# Designing a nanobody against a prenyltransferase toroid domain

The target is a eukaryotic protein containing a prenyltransferase alpha-alpha toroid domain. Its site is a largely hydrophobic helical surface bordered by loops.

Target sequence: MSALGERCHLYLCCFLNRSKLSIRDNLYKFMLLMKDKSGAFRMHDGGEIDVRACYTAISVASLVNILDDELAKGVGNYIASCQTYEGGIAGEPSAEAHGGYTFCGLAAMVLLNEVEKLDLPSLIGWVAFRQGVECGFQGRTNKLVDGCYSFWQVKYRYRI

Starting nanobody: QVQLQESGGGLVQPGGSLRLSCAASGLTVRILAMGWFRQAPGKEREFVAMIGAKRGSADYADSVKGRFTISRDNGKNTVYLQMDSLKPEDTAVYYCAALWAPKLLLRLIIIKFSWGQGTQVTVSS

The predicted pose of the binder on its target:
């Protein structure tokens, strides 16, 4: 799954820096095809919907200036439905929260300007608990999820 | 990077009051939420109170509802925790916490969580 997931991310990211009208129109149509009735996105045809796919779609659409109300429709509500009672965000409703999903969900909500749909006190509590478990470290700053950020930077540079 | 500076801790008798403050400083950043956690000796750090960027969105742990009030000042990244009717079980190191994002770099998001160094609150007769 990791290699397949990376190829789907690469496919979406390859439009980051270039906007020919036909390429942007095709990307927009592709995103609409990947959009689910729940508001979430799939990574590819036949793929699972999850919060990482939502972040990928929203961030790419924002980067190439095709993000609109139709693409954004329902995404924030779906991501909010993935927040667990412990405060983290899962990949789908009723699943277990993980740091990667929590970053992707929160980052997507920042891009959508819909962060208020999340239970922020619970989210902060969940992040604080994981900082104590993961780091064993009385740090002043916790990098919630740098991995997704680094991945996007690498794919952005290739300009496919 | 956000730097958090707490102040206002100290020794107080049961039933007394303290006001904690936390100033966030740093270059251009977007503070998403700020709040307070506490850690008593031998216990895990627990949530106390949080206030979001949206005005009036405050939340409290059940153990402090009605006794503690969180607020933030206008135009500054400073939050306050007014602690009234203090009890011995409120004795802890109180940590300021912030969830923040720097300015978007190439439209990519970085979200970080920062702690202050903590301020001791001791409630003792």
């Amino acid at each position: 799954m990791s290699a397949l997931g990376e190829r789907c991310h690469l496919y979406l990211c390859c439009f980051l820096n270039r906007s020919k009208l036909s390429i942007r129109d095709n990307l927009y149509k592709f995103m609409l095809l990947m959009k689910d009735k729940s508001g979430a996105f799939r990574m590819h045809d036949g793929g699972e919907i999850d919060v990482r796919a939502c972040y990928t779609a929203i961030s790419v659409a924002s980067l190439v200036n095709i993000l609109d109300d139709e693409l954004a429709k329902g995404v924030g509500n779906y991501i909010a439905s993935c927040q667990t009672y412990e405060g983290g965000i899962a990949g789908e409703p009723s699943a277990e929260a993980h740091g990667g999903y929590t970053f992707c969900g929160l980052a997507a909500m920042v891009l959508l300007n819909e962060v208020e749909k999340l239970d922020l006190p619970s989210l902060i509590g969940w992040v604080a608990f994981r900082q104590g478990v993961e780091c064993g470290f009385q740090g002043r700053t916790n990098k919630l999820v740098d991995g997704c950020y680094s991945f996007w930077q690498v794919k952005y540079r290739y300009r496919i | 990077q956000v730097q958090l500076q707490e102040s206002g801790g100290g020794l107080v008798q049961p039933g007394g009051s303290l006001r904690l403050s936390c100033a966030a400083s740093g270059l251009t950043v977007r503070i998403l939420a700020m709040g307070w956690f506490r850690q008593a000796p031998g216990k895990e750090r627990e949530f106390v109170a949080m206030i979001g960027a949206k005005r009036g969105s405050a939340d409290y742990a059940d153990s402090v509802k009605g006794r503690f009030t969180i607020s933030r000042d206008n135009g500054k990244n400073t939050v306050y925790l007014q602690m009234d009717s203090l009890k011995p079980e409120d004795t802890a190191v109180y940590y300021c916490a912030a969830l923040w994002a720097p300015k978007l770099l190439l439209r990519l998001i970085i979200i970080k969580f920062s702690w202050g160094q903590g301020t001791q609150v001791t409630v003792s007769s």

Each chain is numbered sequentially, without an antibody numbering scheme. All structures and binding effects here are computed, not measured.

Initially, the binder's CDR3 lies against target L106, A107, L111 and I124 and the loop bearing T141 and N142. Binder F37, F47 and M50 cover target residues between L120 and A128. Edits always refer to the binder, and each step is compared with the working design, the best so far.

## Step 1

What does L99I+L106I+I109T+F113Y do to CDR3?

Prediction: The variant is expected to bind more weakly and is dropped. Binder L99, I109 and F113 originally touch hydrophobic target residues, while binder L106 has no stable partner. Added hydroxyls may suit this surface poorly, but no reliable pose emerges to show it.

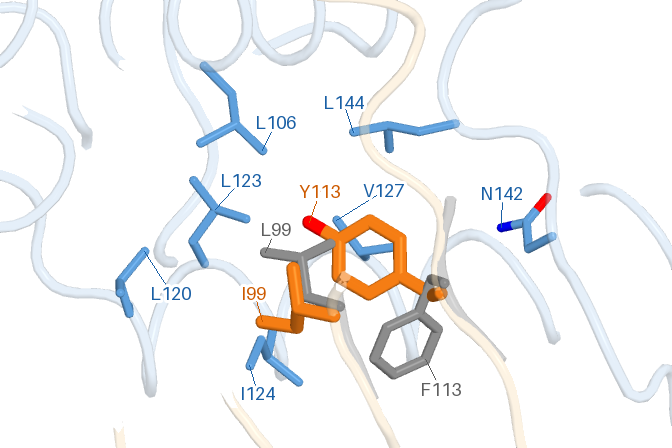
F113Y and L99I on the earlier pose near target L106, I124 and V127, with old side chains gray, new ones orange and target residues blue. These views use one predicted model apiece and draw its polar contacts as dashes; some don't hold up in repeat predictions, and the text doesn't count them.

## Step 2

How does F113L fare alone?

Prediction: Predicted affinity increases, and the edit is kept. Leucine retains contact with target I124 and the backbone hydrogen bond to target N142, but leaves V127 and A128. Losing the ring may let the binder settle differently: as it shifts, its G116 gains a backbone bond to target G139, while its W115 releases target A128 and Q131.

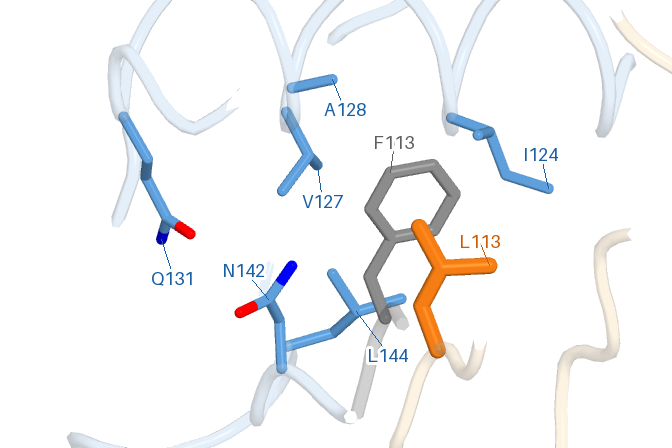
F113L near target I124, V127 and N142.

## Step 3

What follows from I109Y in CDR3?

Prediction: The edit is predicted to diminish binding and is discarded. Isoleucine rests on target A107 and L111, whereas tyrosine reaches target Y55, F103 and G147. Backbone bonds to target G139 and R140 disappear, suggesting that accommodating the ring disturbs the neighboring strand.

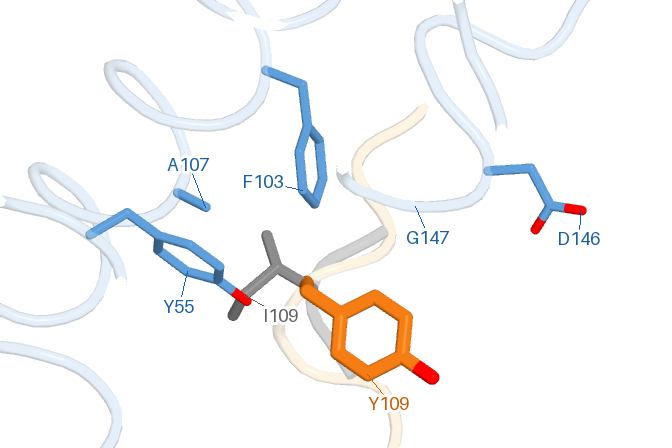
I109Y near target Y55, F103 and A107, with the old binder on the new pose.

## Step 4

What is the effect of A33F+D59E, in CDR1 and CDR2?

Prediction: The pair is predicted to be deleterious and is dropped. F33 contacts target V115 and L120, where alanine only grazed L120. However, E59, still against target P121, brings negative charge near target D119, and CDR2 loses hydrogen bonds to target N113 and E116. Bulk or repulsion could be responsible.

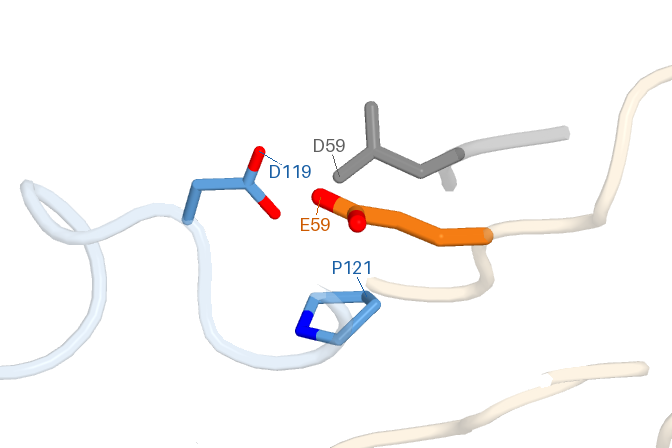
D59E near target D119 and P121.

## Step 5

How does R55N+L106G compare?

Prediction: This variant is predicted to bind more tightly and becomes the working design. In CDR2, N55 preserves arginine's packing and backbone bond with target E116. Binder position 106 makes no lasting contact before or after. The binder shifts and loses contacts with target T141 and V145, so the contacts leave the gain unexplained.

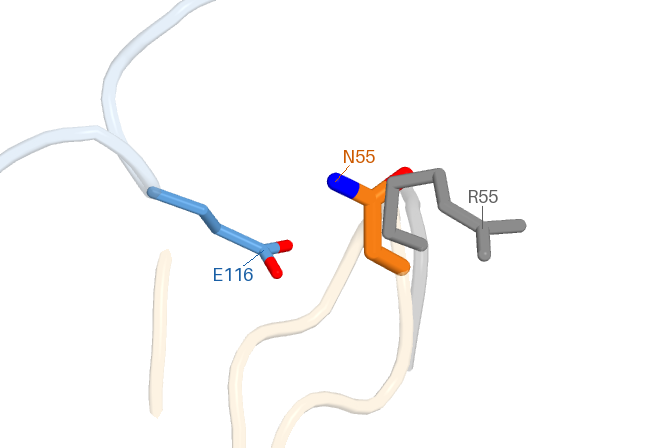
R55N beside target E116.

## Step 6

What happens with N55S?

Prediction: The edit is predicted to boost binding and is retained. Serine keeps the backbone bond to target E116 and replaces packing with a further hydrogen bond. A short hydroxyl side chain plausibly suits this acidic neighbor.

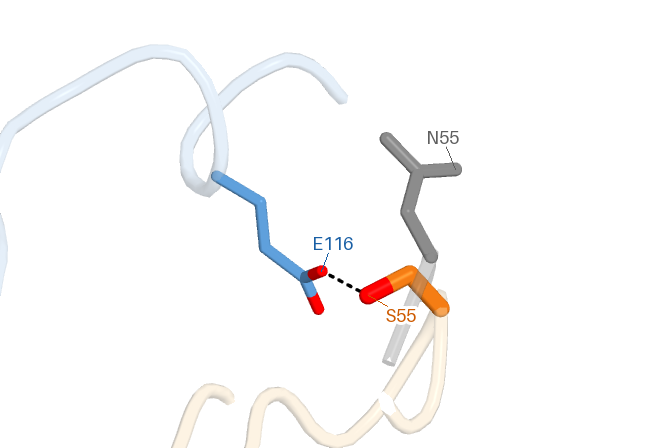
N55S beside target E116.

## Step 7

And S55R at the same position?

Prediction: Predicted affinity decreases, so serine stays. Arginine keeps the backbone bond, packs against target E116 and forms a salt bridge with it. The cost of ordering and desolvating a long charged side chain may outweigh that attraction.

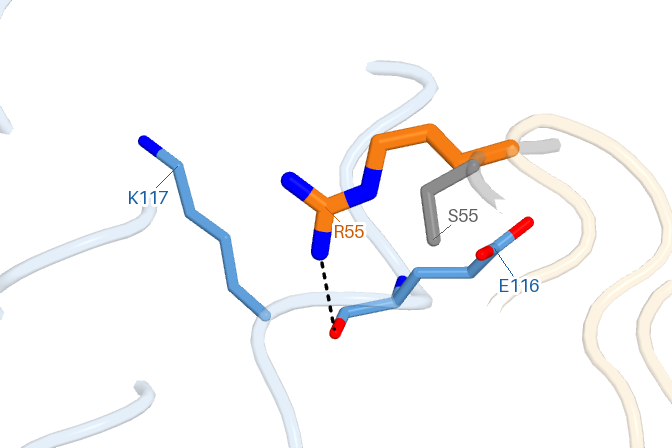
S55R near target E116 and K117.

## Step 8

What does M50R+I111L do?

Prediction: The variant is far less likely to bind, by the model, and is discarded. M50 in CDR2 had covered target L120, P121 and I124, and I111 in CDR3 had covered target L106, A107 and V110. No dependable pose remains. Burying arginine's charge is a plausible cause, though leucine's different branching could contribute.

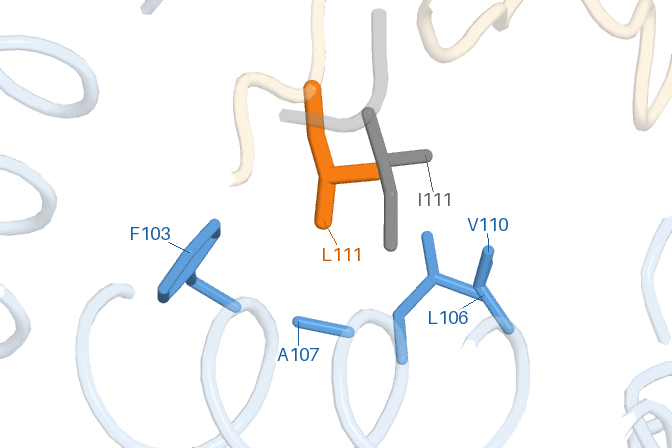
I111L near target L106, A107 and V110.

## Step 9

How does G52N+L108F affect binding?

Prediction: Binding is predicted to weaken, and neither edit is kept. F108 gives a previously unengaged CDR3 position a contact with target Y149. N52, like glycine, only brushes the target, but binder residues 53 to 55 lose their backbone bonds to target E116. Replacing glycine may distort this CDR2 turn.

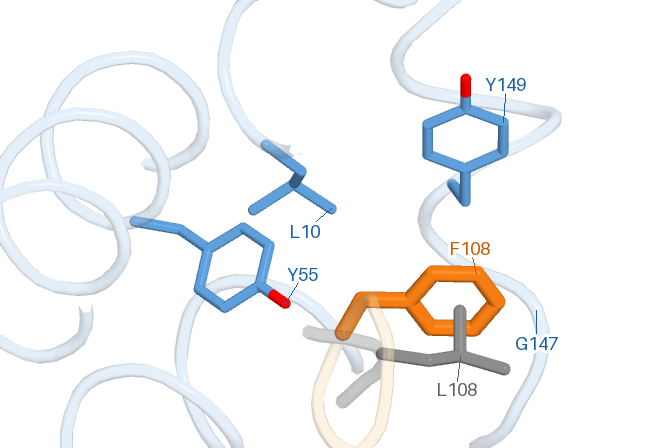
L108F near target Y149, with the old binder on the new pose.

## Step 10

What does I111F do alone?

Prediction: Predicted affinity falls sharply, so isoleucine stays. Phenylalanine keeps target L106, A107 and V110 and adds F103 and L144. These extra contacts do not explain the loss, although the shifted pose suggests the ring may be too bulky here.

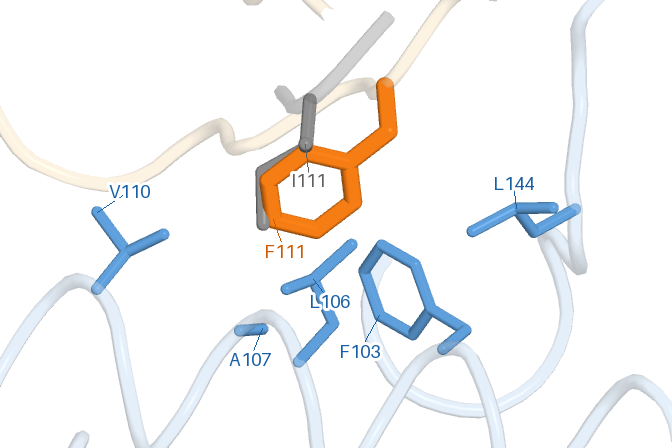
I111F among target F103, L106, V110 and L144.

## Step 11

What comes of L32Y+I110F?

Prediction: The pair is predicted to diminish binding and is set aside. In CDR1, Y32 sits against target V110 and V115, where leucine had grazed V110 and E116. In CDR3, F110 reaches target T141, where isoleucine had no regular partner. The pose moves, but the contacts reveal no clear cause.

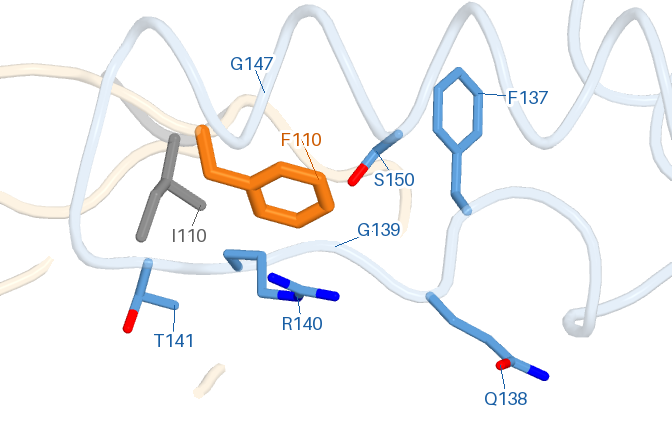
I110F near target R140 and T141.

## Step 12

How does P102S+R107G+L108H+L113I change CDR3?

Prediction: The combination is predicted to be beneficial and becomes the working design. H108 gains contact with target W152, and I113 adds target V127 to I124. G107 skims target W152 instead of L63, while position 102 remains unengaged. Ring packing, a better aliphatic fit or a looser loop could each help, and none is isolated.

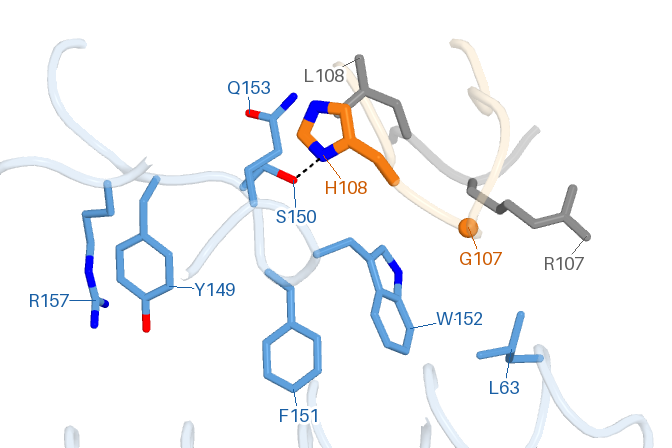
L108H and R107G near target L63 and W152.

## Step 13

What is the result of K54Y+I113L?

Prediction: The variant is predicted to bind much more weakly and is dropped. Y54 keeps the backbone bond to target E116 but loses lysine's hydrogen bond and packing with target N113. Binder L113 adds contacts with target A128 and Q131. Because leucine served in earlier working designs, losing lysine is the likelier cause.

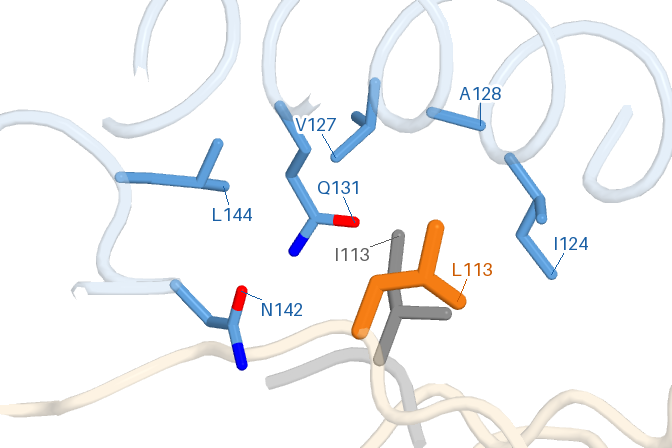
I113L near target I124, V127, A128 and Q131.

## Step 14

How does M50D+L99V+K103F+K112S fare?

Prediction: Predicted affinity drops steeply, and the edits are discarded. No credible pose is found. The three CDR3 residues had touched the target only lightly, whereas M50 lay against target L120, P121 and I124. As in step 8, charge on that hydrophobic patch is a suspect.

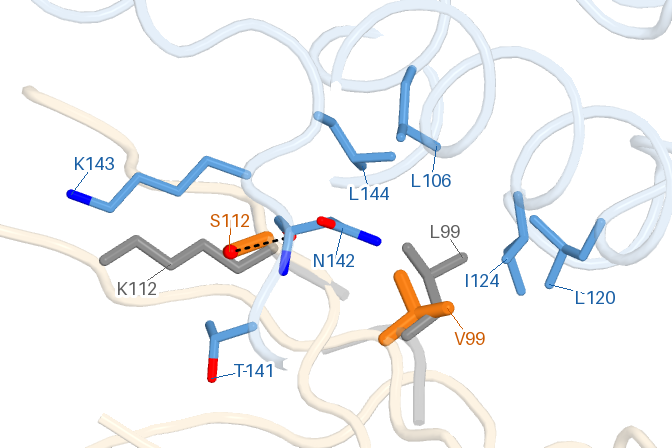
K112S and L99V near target L106, I124 and N142.

## Step 15

What does R30P+A33M+D59G+I109D do?

Prediction: The set is predicted to be roughly neutral, and the working design stands. P30 forfeits arginine's hydrogen bonds to target V110 and N113, while M33 gains packing with target L106, V115 and L120. D109 trades target L111 for F103, and position 59 stays peripheral. Gains may offset losses, though the different pose complicates comparison.

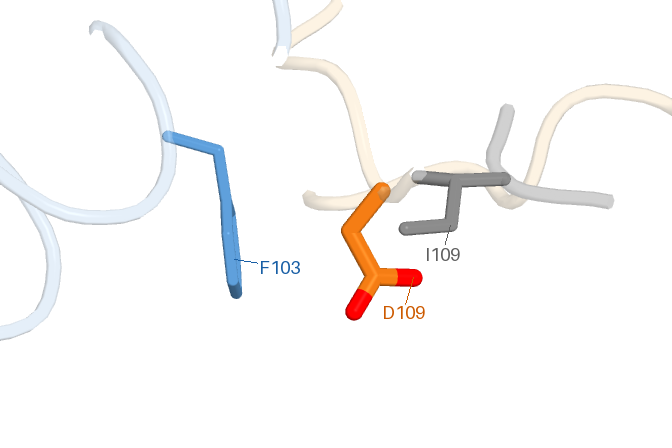
I109D near target F103, with the old binder on the new pose.

## Step 16

What follows from L32V+L99E?

Prediction: By the model, the variant is much less likely to bind, so it is dropped. No reliable pose forms. Valine may fall short of target V110 and V115, which L32 contacts. Glutamate may be costly where L99 skims hydrophobic target L106, L120 and I124.

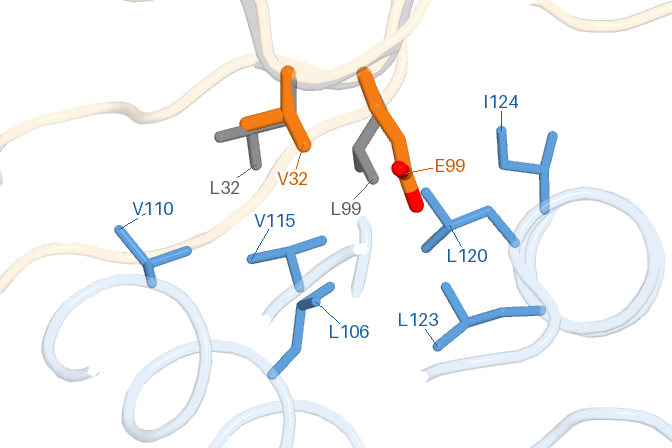
L32V and L99E on the earlier pose near target L106, V110, V115 and L120.

## What the target wants

The best design comes from step 12 and carries R55S+P102S+L106G+R107G+L108H+F113I. It is predicted to bind far more tightly than the start, with a confidently modelled interface.

Final nanobody: QVQLQESGGGLVQPGGSLRLSCAASGLTVRILAMGWFRQAPGKEREFVAMIGAKSGSADYADSVKGRFTISRDNGKNTVYLQMDSLKPEDTAVYYCAALWASKLLGGHIIIKISWGQGTQVTVSS

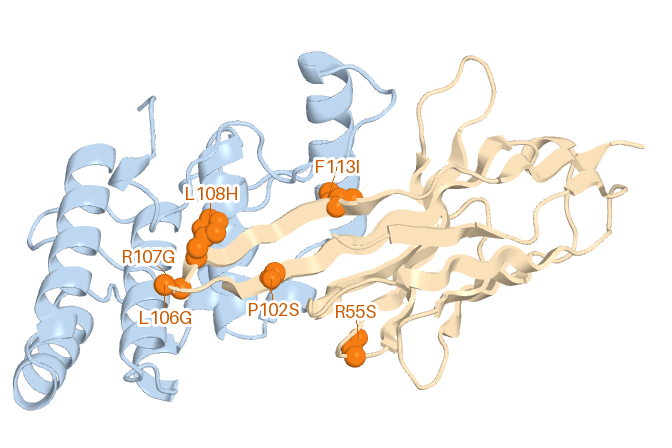
The final complex, with the target pale blue, the binder pale orange and changed side chains as orange spheres.

The predictions favor medium-sized aliphatic side chains over the helices: binder M50 on target L120, P121 and I124; I111 on target F103, L106 and A107; and I113 on target I124 and V127. Binder L32 and I109 extend this cover to target V110, V115 and L111. Framework F37, F47 and W115 complete it, while binder H108 meets target W152.

At the polar edge, they favor a CDR2 backbone bonded to target E116, a small hydrogen-bonding serine at binder position 55, and binder K54 reaching target N113.

They disfavor aromatic replacements at binder positions 109 and 111 and arginine at 55. Less certainly, since these edits came in combinations, they argue against charge at 50 or 99 and against replacing G52 or K54. Added contacts alone do not ensure tighter predicted binding.